# A nanobody against the toxin RelE

The surface this nanobody covers is largely helical, with hydrophobic side chains flanked by an arginine and a lysine on one side and by glutamates on another. It belongs to the addiction module toxin RelE from Hyphomicrobiales.

Target sequence: MRAFKTKEFARTARKEGVAVDELRNVVKRTLGGKIDAELGAFLIKQRISQGKGGRRGAHRTIIVFNAKDRLVFVHLFGKSEKANLSTIEERAYKKAAKLIVGLTEDQVQALVHSREWIEIEDDGKEKGLSE

Starting nanobody: DVQLVESGGGLVQAGGSLRLSCAASGFTFSTYDMYWGRQAPGKGREWVSFIDDDGDDTAYASSVKGRFTISRDNAKNTLYLQMNNLKPEDTALYYCAKPRDPLKPFGSYSWGQGTQVTVSS

This is the structural model for those sequences.
Amino acid sequence: MRAFKTKEFARTARKEGVAVDELRNVVKRTLGGKIDAELGAFLIKQRISQGKGGRRGAHRTIIVFNAKDRLVFVHLFGKSEKANLSTIEERAYKKAAKLIVGLTEDQVQALVHSREWIEIEDDGKEKGLSE
Amino acid sequence: DVQLVESGGGLVQAGGSLRLSCAASGFTFSTYDMYWGRQAPGKGREWVSFIDDDGDDTAYASSVKGRFTISRDNAKNTLYLQMNNLKPEDTALYYCAKPRDPLKPFGSYSWGQGTQVTVSS
Repeated sequence: MRAFKTKEFARTARKEGVAVDELRNVVKRTLGGKIDAELGAFLIKQRISQGKGGRRGAHRTIIVFNAKDRLVFVHLFGKSEKANLSTIEERAYKKAAKLIVGLTEDQVQALVHSREWIEIEDDGKEKGLSE
Repeated sequence: DVQLVESGGGLVQAGGSLRLSCAASGFTFSTYDMYWGRQAPGKGREWVSFIDDDGDDTAYASSVKGRFTISRDNAKNTLYLQMNNLKPEDTALYYCAKPRDPLKPFGSYSWGQGTQVTVSS
């Protein structure tokens, strides 16, 4: 299983102070079958803990594409935003999900090379790569 | 270059109807999903409607569902929005939009200049 975030998701997560370790926790939970909500068409909602500054129980909701050998973080809801996609947003993400399922390994590598997708390394202990 | 030109806006009384058009050029219109969005004074831009590339799948904001109908004519490279039973709350600048990258919903769009719709009470 390879995990990625879109460039847009990465920018929003950085601005909102969402640590990459929280994204790694989501990957582990998803691989373990712990999915907070299924939206269909390989899209799931997951909650992440935002424990910065010692806040307990603060959570953010994200949309993740989850299919085959890939997991892609695509949307972070704003902290005061309702955690539901509108009908139009849901249609747009479902169309994107169908395209993502069809990408070849070479096409995925092209997205990573161009920095449109950023790979999330497992724990990163020895290699320490981020972004 | 991608161009999207909206037309058909105007002033109309509440309960009235308008039909908006969006003339598209500079890309293969029939292969792209298309959107209508709007921006009311003092508010952020919101999505109004969606139609897929062949016209079979549509979606609407809850505030307009049942009153607005999106359609397209791929032979004429034109997107339409039929707006019925208009309300003062529908007053806005209306834009059509084309996704730049279908893998990144709402990441980047080509937008038209917009057409003003004003609904008087």

Every structure and outcome here comes from prediction rather than experiment. Numbering runs sequentially along each chain and follows no antibody scheme. Each trial mutates the working design, the best so far, and is compared with it.

## 1. K104H

Q: The binder's Lys104, in CDR3, lies against target Glu8 and forms salt bridges with Glu8 and Glu116. How does histidine fare?

A: It scores above the start, and K104H is kept. His104 rests on target Thr6 and hydrogen-bonds to Trp117, while binder Arg100 takes up a salt bridge to Glu116. Binder Tyr35 leaves target Ala92. The ring probably suits this niche, with the arginine making up for some lost charge pairing.

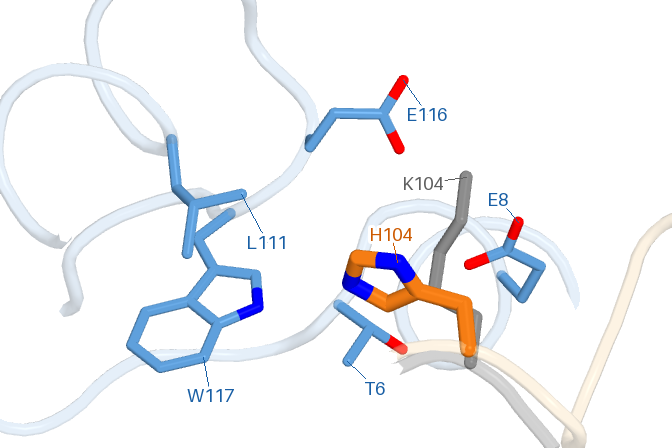
K104H beside target Thr6, Glu8, Glu116 and Trp117, with the old side chain gray, the new one orange and target residues blue. The close-ups each come from a single predicted structure, whose polar contacts are dashed; some don't hold up in repeat predictions, and the text doesn't count them.

## 2. P102I

Q: Pro102 in CDR3 only grazes target Ala96 and Leu99. What happens with isoleucine?

A: The variant is predicted to bind worse, so proline stays. Ile102 does settle against target Leu99, which suggests that proline's restraint on the loop is worth more than the added contact.

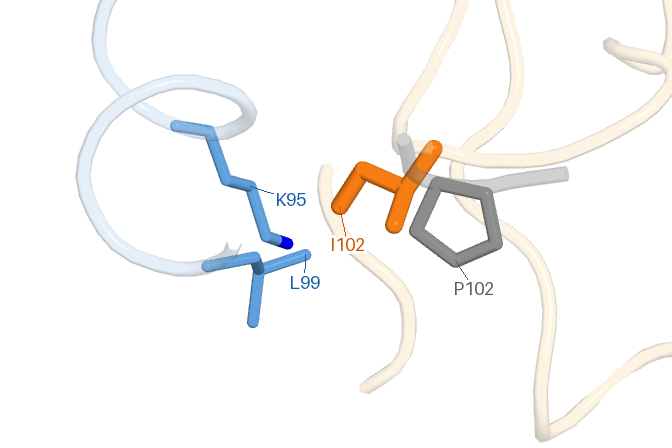
P102I with target Lys95 and Leu99.

## 3. P105L

Q: Pro105 in CDR3 sits against Ala92, Tyr93 and Ala96 on a target helix. What does leucine do here?

A: It scores far below the working design and is dropped. No reliable binding arrangement emerges, so its contacts are unknown. Proline's compact, rigid ring may be needed for a close fit.

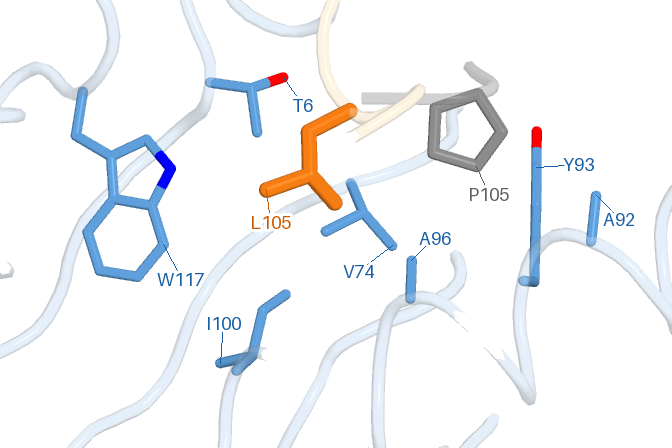
P105L laid onto the earlier design's pose, near target Ala92, Tyr93 and Ala96.

## 4. F106G

Q: In the working design, Phe106 of CDR3 leans on target Tyr93. What follows from a change to glycine?

A: The result is a better predicted binder, and F106G is carried forward. Gly106 only brushes target Glu8 and Tyr93, so these contacts do not explain the gain. Removing the ring may relieve crowding or let the backbone turn more easily.

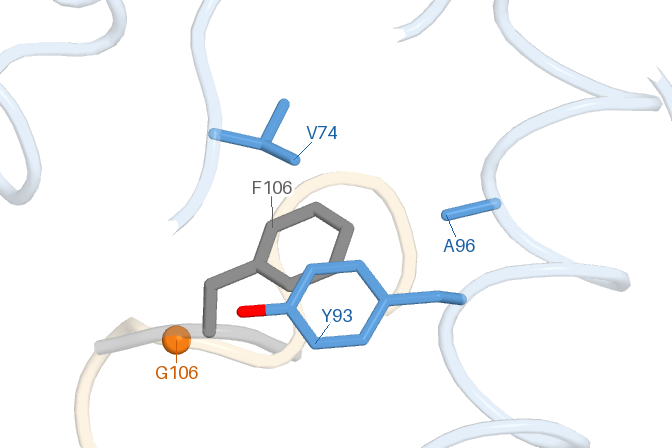
F106G with target Val74, Tyr93 and Ala96.

## 5. D101N

Q: Asp101 in CDR3 lies near target Glu116, which is also negative. How does asparagine compare?

A: It is predicted to bind better and joins the working design. Asn101 hydrogen-bonds to Glu116, so the neutral amide probably turns repulsion into attraction. Binder His104 gains packing and a hydrogen bond with target Glu8, and binder Phe50 reaches target Ala92, though some packing on target Arg91 and Ile100 is lost.

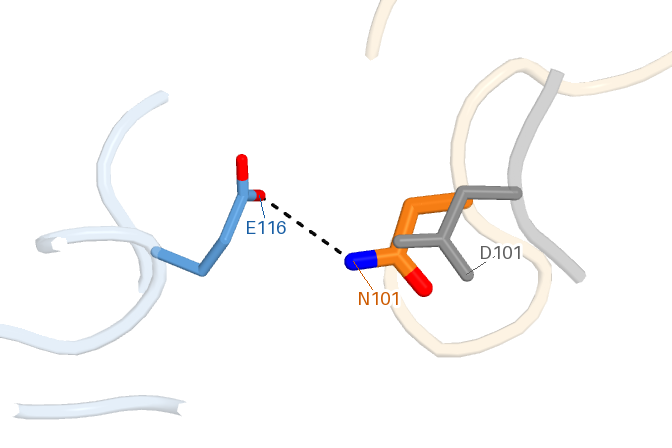
D101N with target Glu116.

## 6. Y35R

Q: Tyr35 in CDR1 rests on target Ile88. What if it becomes arginine?

A: The variant scores about level with the working design, and tyrosine stays. Arg35 also meets Ile88, perhaps using its hydrocarbon stem in place of the ring. The binder gains packing on target Arg91 and Lys95 but loses the salt bridge from its own Asp33.

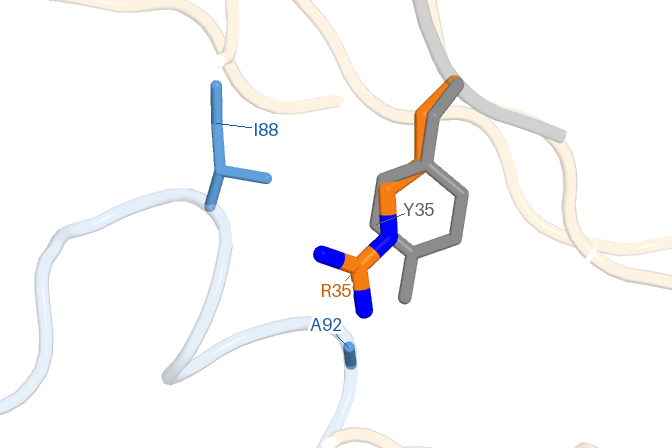
Y35R with target Ile88 and Ala92.

## 7. D53S

Q: Asp53 in CDR2 forms a salt bridge with target Lys95. How does serine do?

A: Predicted binding is about the same, and aspartate remains. Ser53 has no lasting target contact, and binder Asp33 also lets go of Lys95. Binder Asp57 and Asp52 engage that lysine instead, suggesting that these acidic residues can cover for one another.

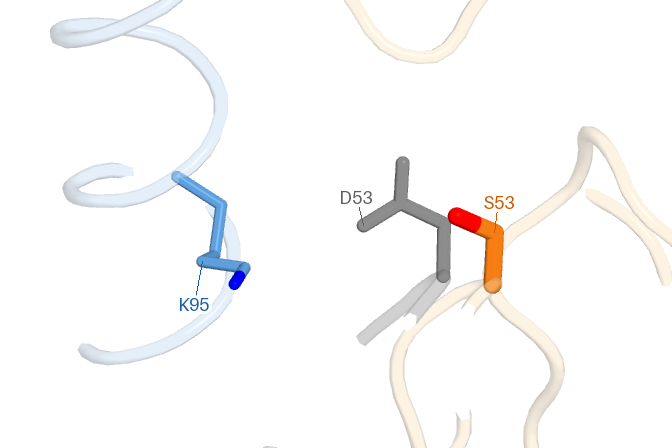
D53S with target Lys95.

## 8. T58E

Q: Thr58 in CDR2 makes only glancing contact with target Arg91. What comes of placing glutamate here?

A: It scores much the same and is not adopted. Glu58 hydrogen-bonds to Arg91 through its backbone, an interaction that needs no negative side chain.

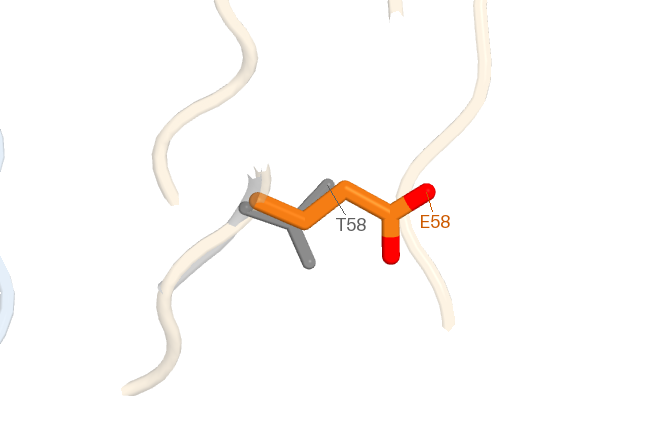
T58E, with no target residue near enough to be drawn.

## 9. D33P

Q: Asp33 in CDR1 makes a salt bridge to target Lys95. What is the effect of proline?

A: D33P scores above the working design and is kept. Pro33 has no persistent contact with the target, while binder Asp57 regains packing on target Arg91. The benefit may be indirect, through the shape or stiffness of CDR1.

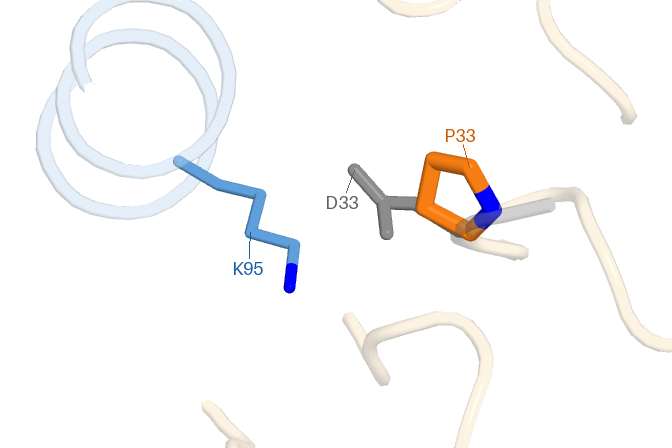
D33P with target Lys95.

## 10. T58S

Q: The backbone of binder Thr58 now hydrogen-bonds to target Arg91. What happens when serine removes its methyl group?

A: Predicted binding holds steady, and threonine stays. Ser58 makes the same bond. Together with the glutamate trial, this suggests that the side chain matters little here.

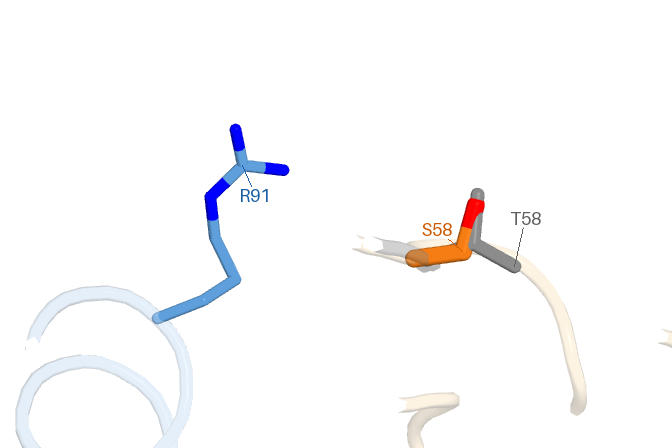
T58S with target Arg91.

## 11. H104N

Q: Binder His104 nestles against target Thr6, Glu8 and Glu116, with hydrogen bonds to Glu8 and Trp117. How does asparagine fare in its place?

A: This is a far poorer predicted binder, and it is discarded. Asn104 keeps the Thr6 and Glu8 contacts but loses Glu116 and Trp117. The smaller amide apparently cannot span the site as the ring does.

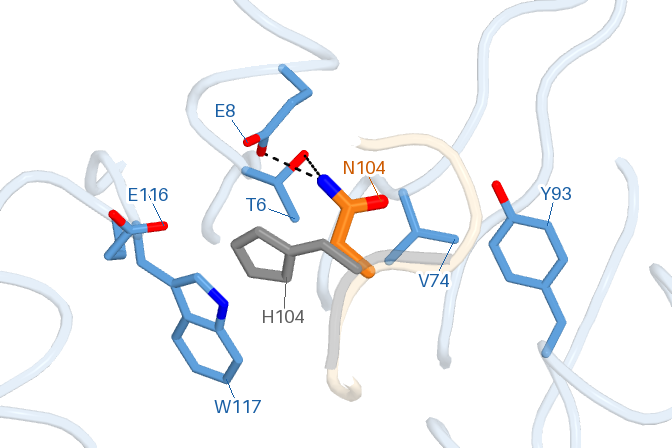
H104N with target Thr6, Glu8, Glu116 and Trp117.

## 12. H104A

Q: What if the same histidine, which links target Thr6 and Glu8 with Glu116 and Trp117, becomes alanine?

A: The variant scores below the working design, so histidine stays. Ala104 touches only Glu8, again pointing to the value of the ring's reach. The contacts do not explain why alanine costs less than asparagine.

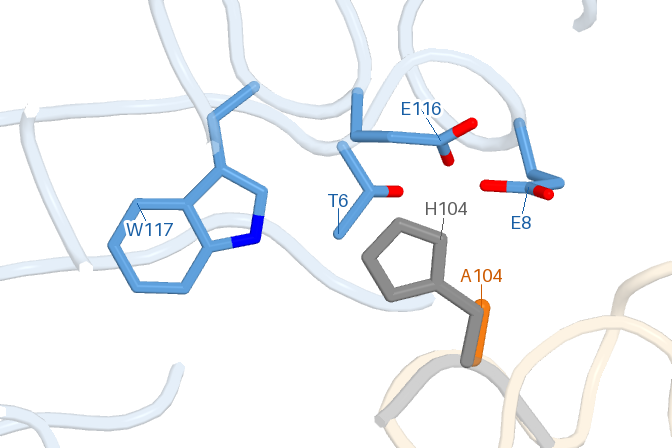
H104A with target Thr6, Glu8, Glu116 and Trp117.

## 13. A59V

Q: Ala59 in CDR2 lies against target Ile88 and Arg91. How does the larger valine compare?

A: The two score about equally, and alanine is retained. Val59 adds contact with target Thr87, but binder Asp53 loses its salt bridge and binder Thr58 its hydrogen bond. Gain and losses may cancel.

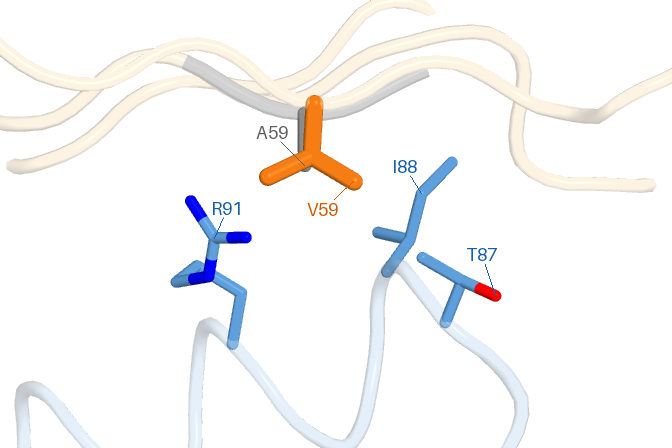
A59V with target Thr87, Ile88 and Arg91.

## 14. L103M

Q: The binder's Leu103, in CDR3, covers a hydrophobic patch of target Leu99, Ile100 and Leu111. What does methionine do?

A: It is predicted to bind about as well, and leucine stays. Met103 covers the patch and reaches the target's own Leu103, while binder Pro102 meets target Leu99. Loss of the hydrogen bond from binder Asn101 may offset this extra packing.

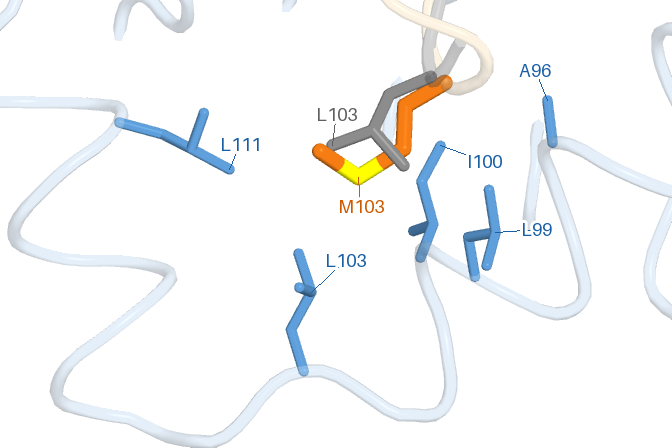
L103M with target Leu99, Ile100, Leu103 and Leu111.

## 15. L103I

Q: With binder Leu103 on target Leu99, Ile100 and Leu111, what follows from swapping in its isomer, isoleucine?

A: A poorer predicted binder results and is set aside. Ile103 touches the same residues, but binder Asn101 and Gly106 lose hydrogen bonds to target Glu116 and Tyr93, respectively, although binder His104 gains one to Glu116. Branching next to the backbone, absent in leucine and methionine, may shift the loop.

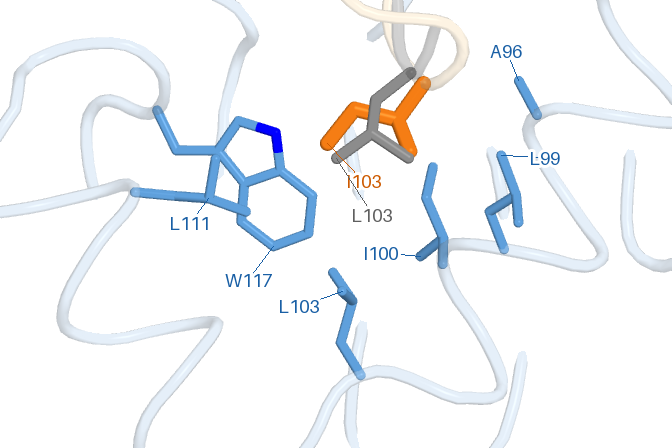
L103I with target Leu99, Ile100 and Leu111.

## 16. P105V

Q: Binder Pro105 still sits on target Ala92, Tyr93 and Ala96. How does valine fare?

A: It is predicted to bind far worse, so proline remains. Val105 contacts target Val74 instead of the helix, binder His104 loses target Glu8, and binder Asp53 loses target Lys95. Since leucine also scores far below proline, hydrophobicity alone seems unable to replace the ring.

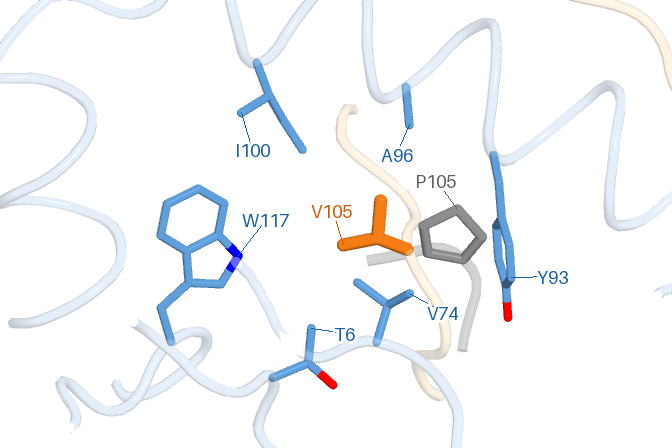
P105V with the old binder laid onto the new pose, near target Val74, Tyr93 and Ala96.

## What the target wants

The best design carries D33P/D101N/K104H/F106G. It is predicted to bind far better than the start, with a confidently modelled interface.

Final sequence: DVQLVESGGGLVQAGGSLRLSCAASGFTFSTYPMYWGRQAPGKGREWVSFIDDDGDDTAYASSVKGRFTISRDNAKNTLYLQMNNLKPEDTALYYCAKPRNPLHPGGSYSWGQGTQVTVSS

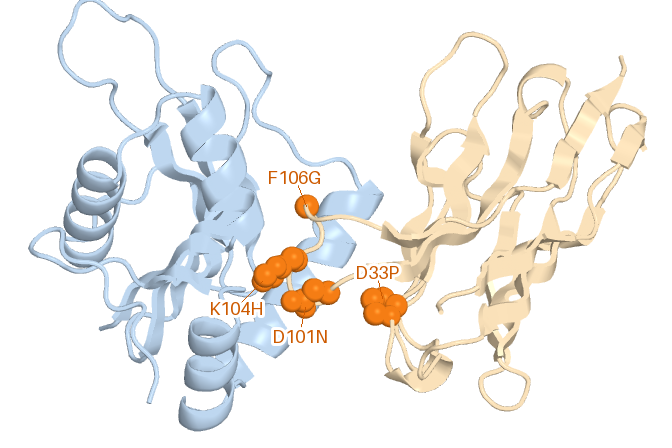
The final complex, with the target pale blue, the binder pale orange and the mutated side chains as orange spheres.

The predictions favor a closely fitted CDR3. Binder Pro105 belongs against the target helix at Ala92, Tyr93 and Ala96, and His104 between target Glu8 and Trp117. Binder position 103 prefers leucine or methionine for the hydrophobic patch. Near target Glu116, neutral Asn101 is favored over aspartate, and Gly106, whose backbone bonds to target Tyr93, is favored over phenylalanine.

The remaining surface looks more tolerant. Binder Tyr35, Trp47, Phe50 and Ala59 cover target Ile88, Arg91 and Ala92, while binder Asp52, Asp53 and Asp57 pair with target Lys95 or Arg91. With those acids present, binder position 33 does better as proline.

The predictions argue against replacing the binder's Pro102 or Pro105 with branched hydrophobic residues, shrinking His104, or putting isoleucine at position 103.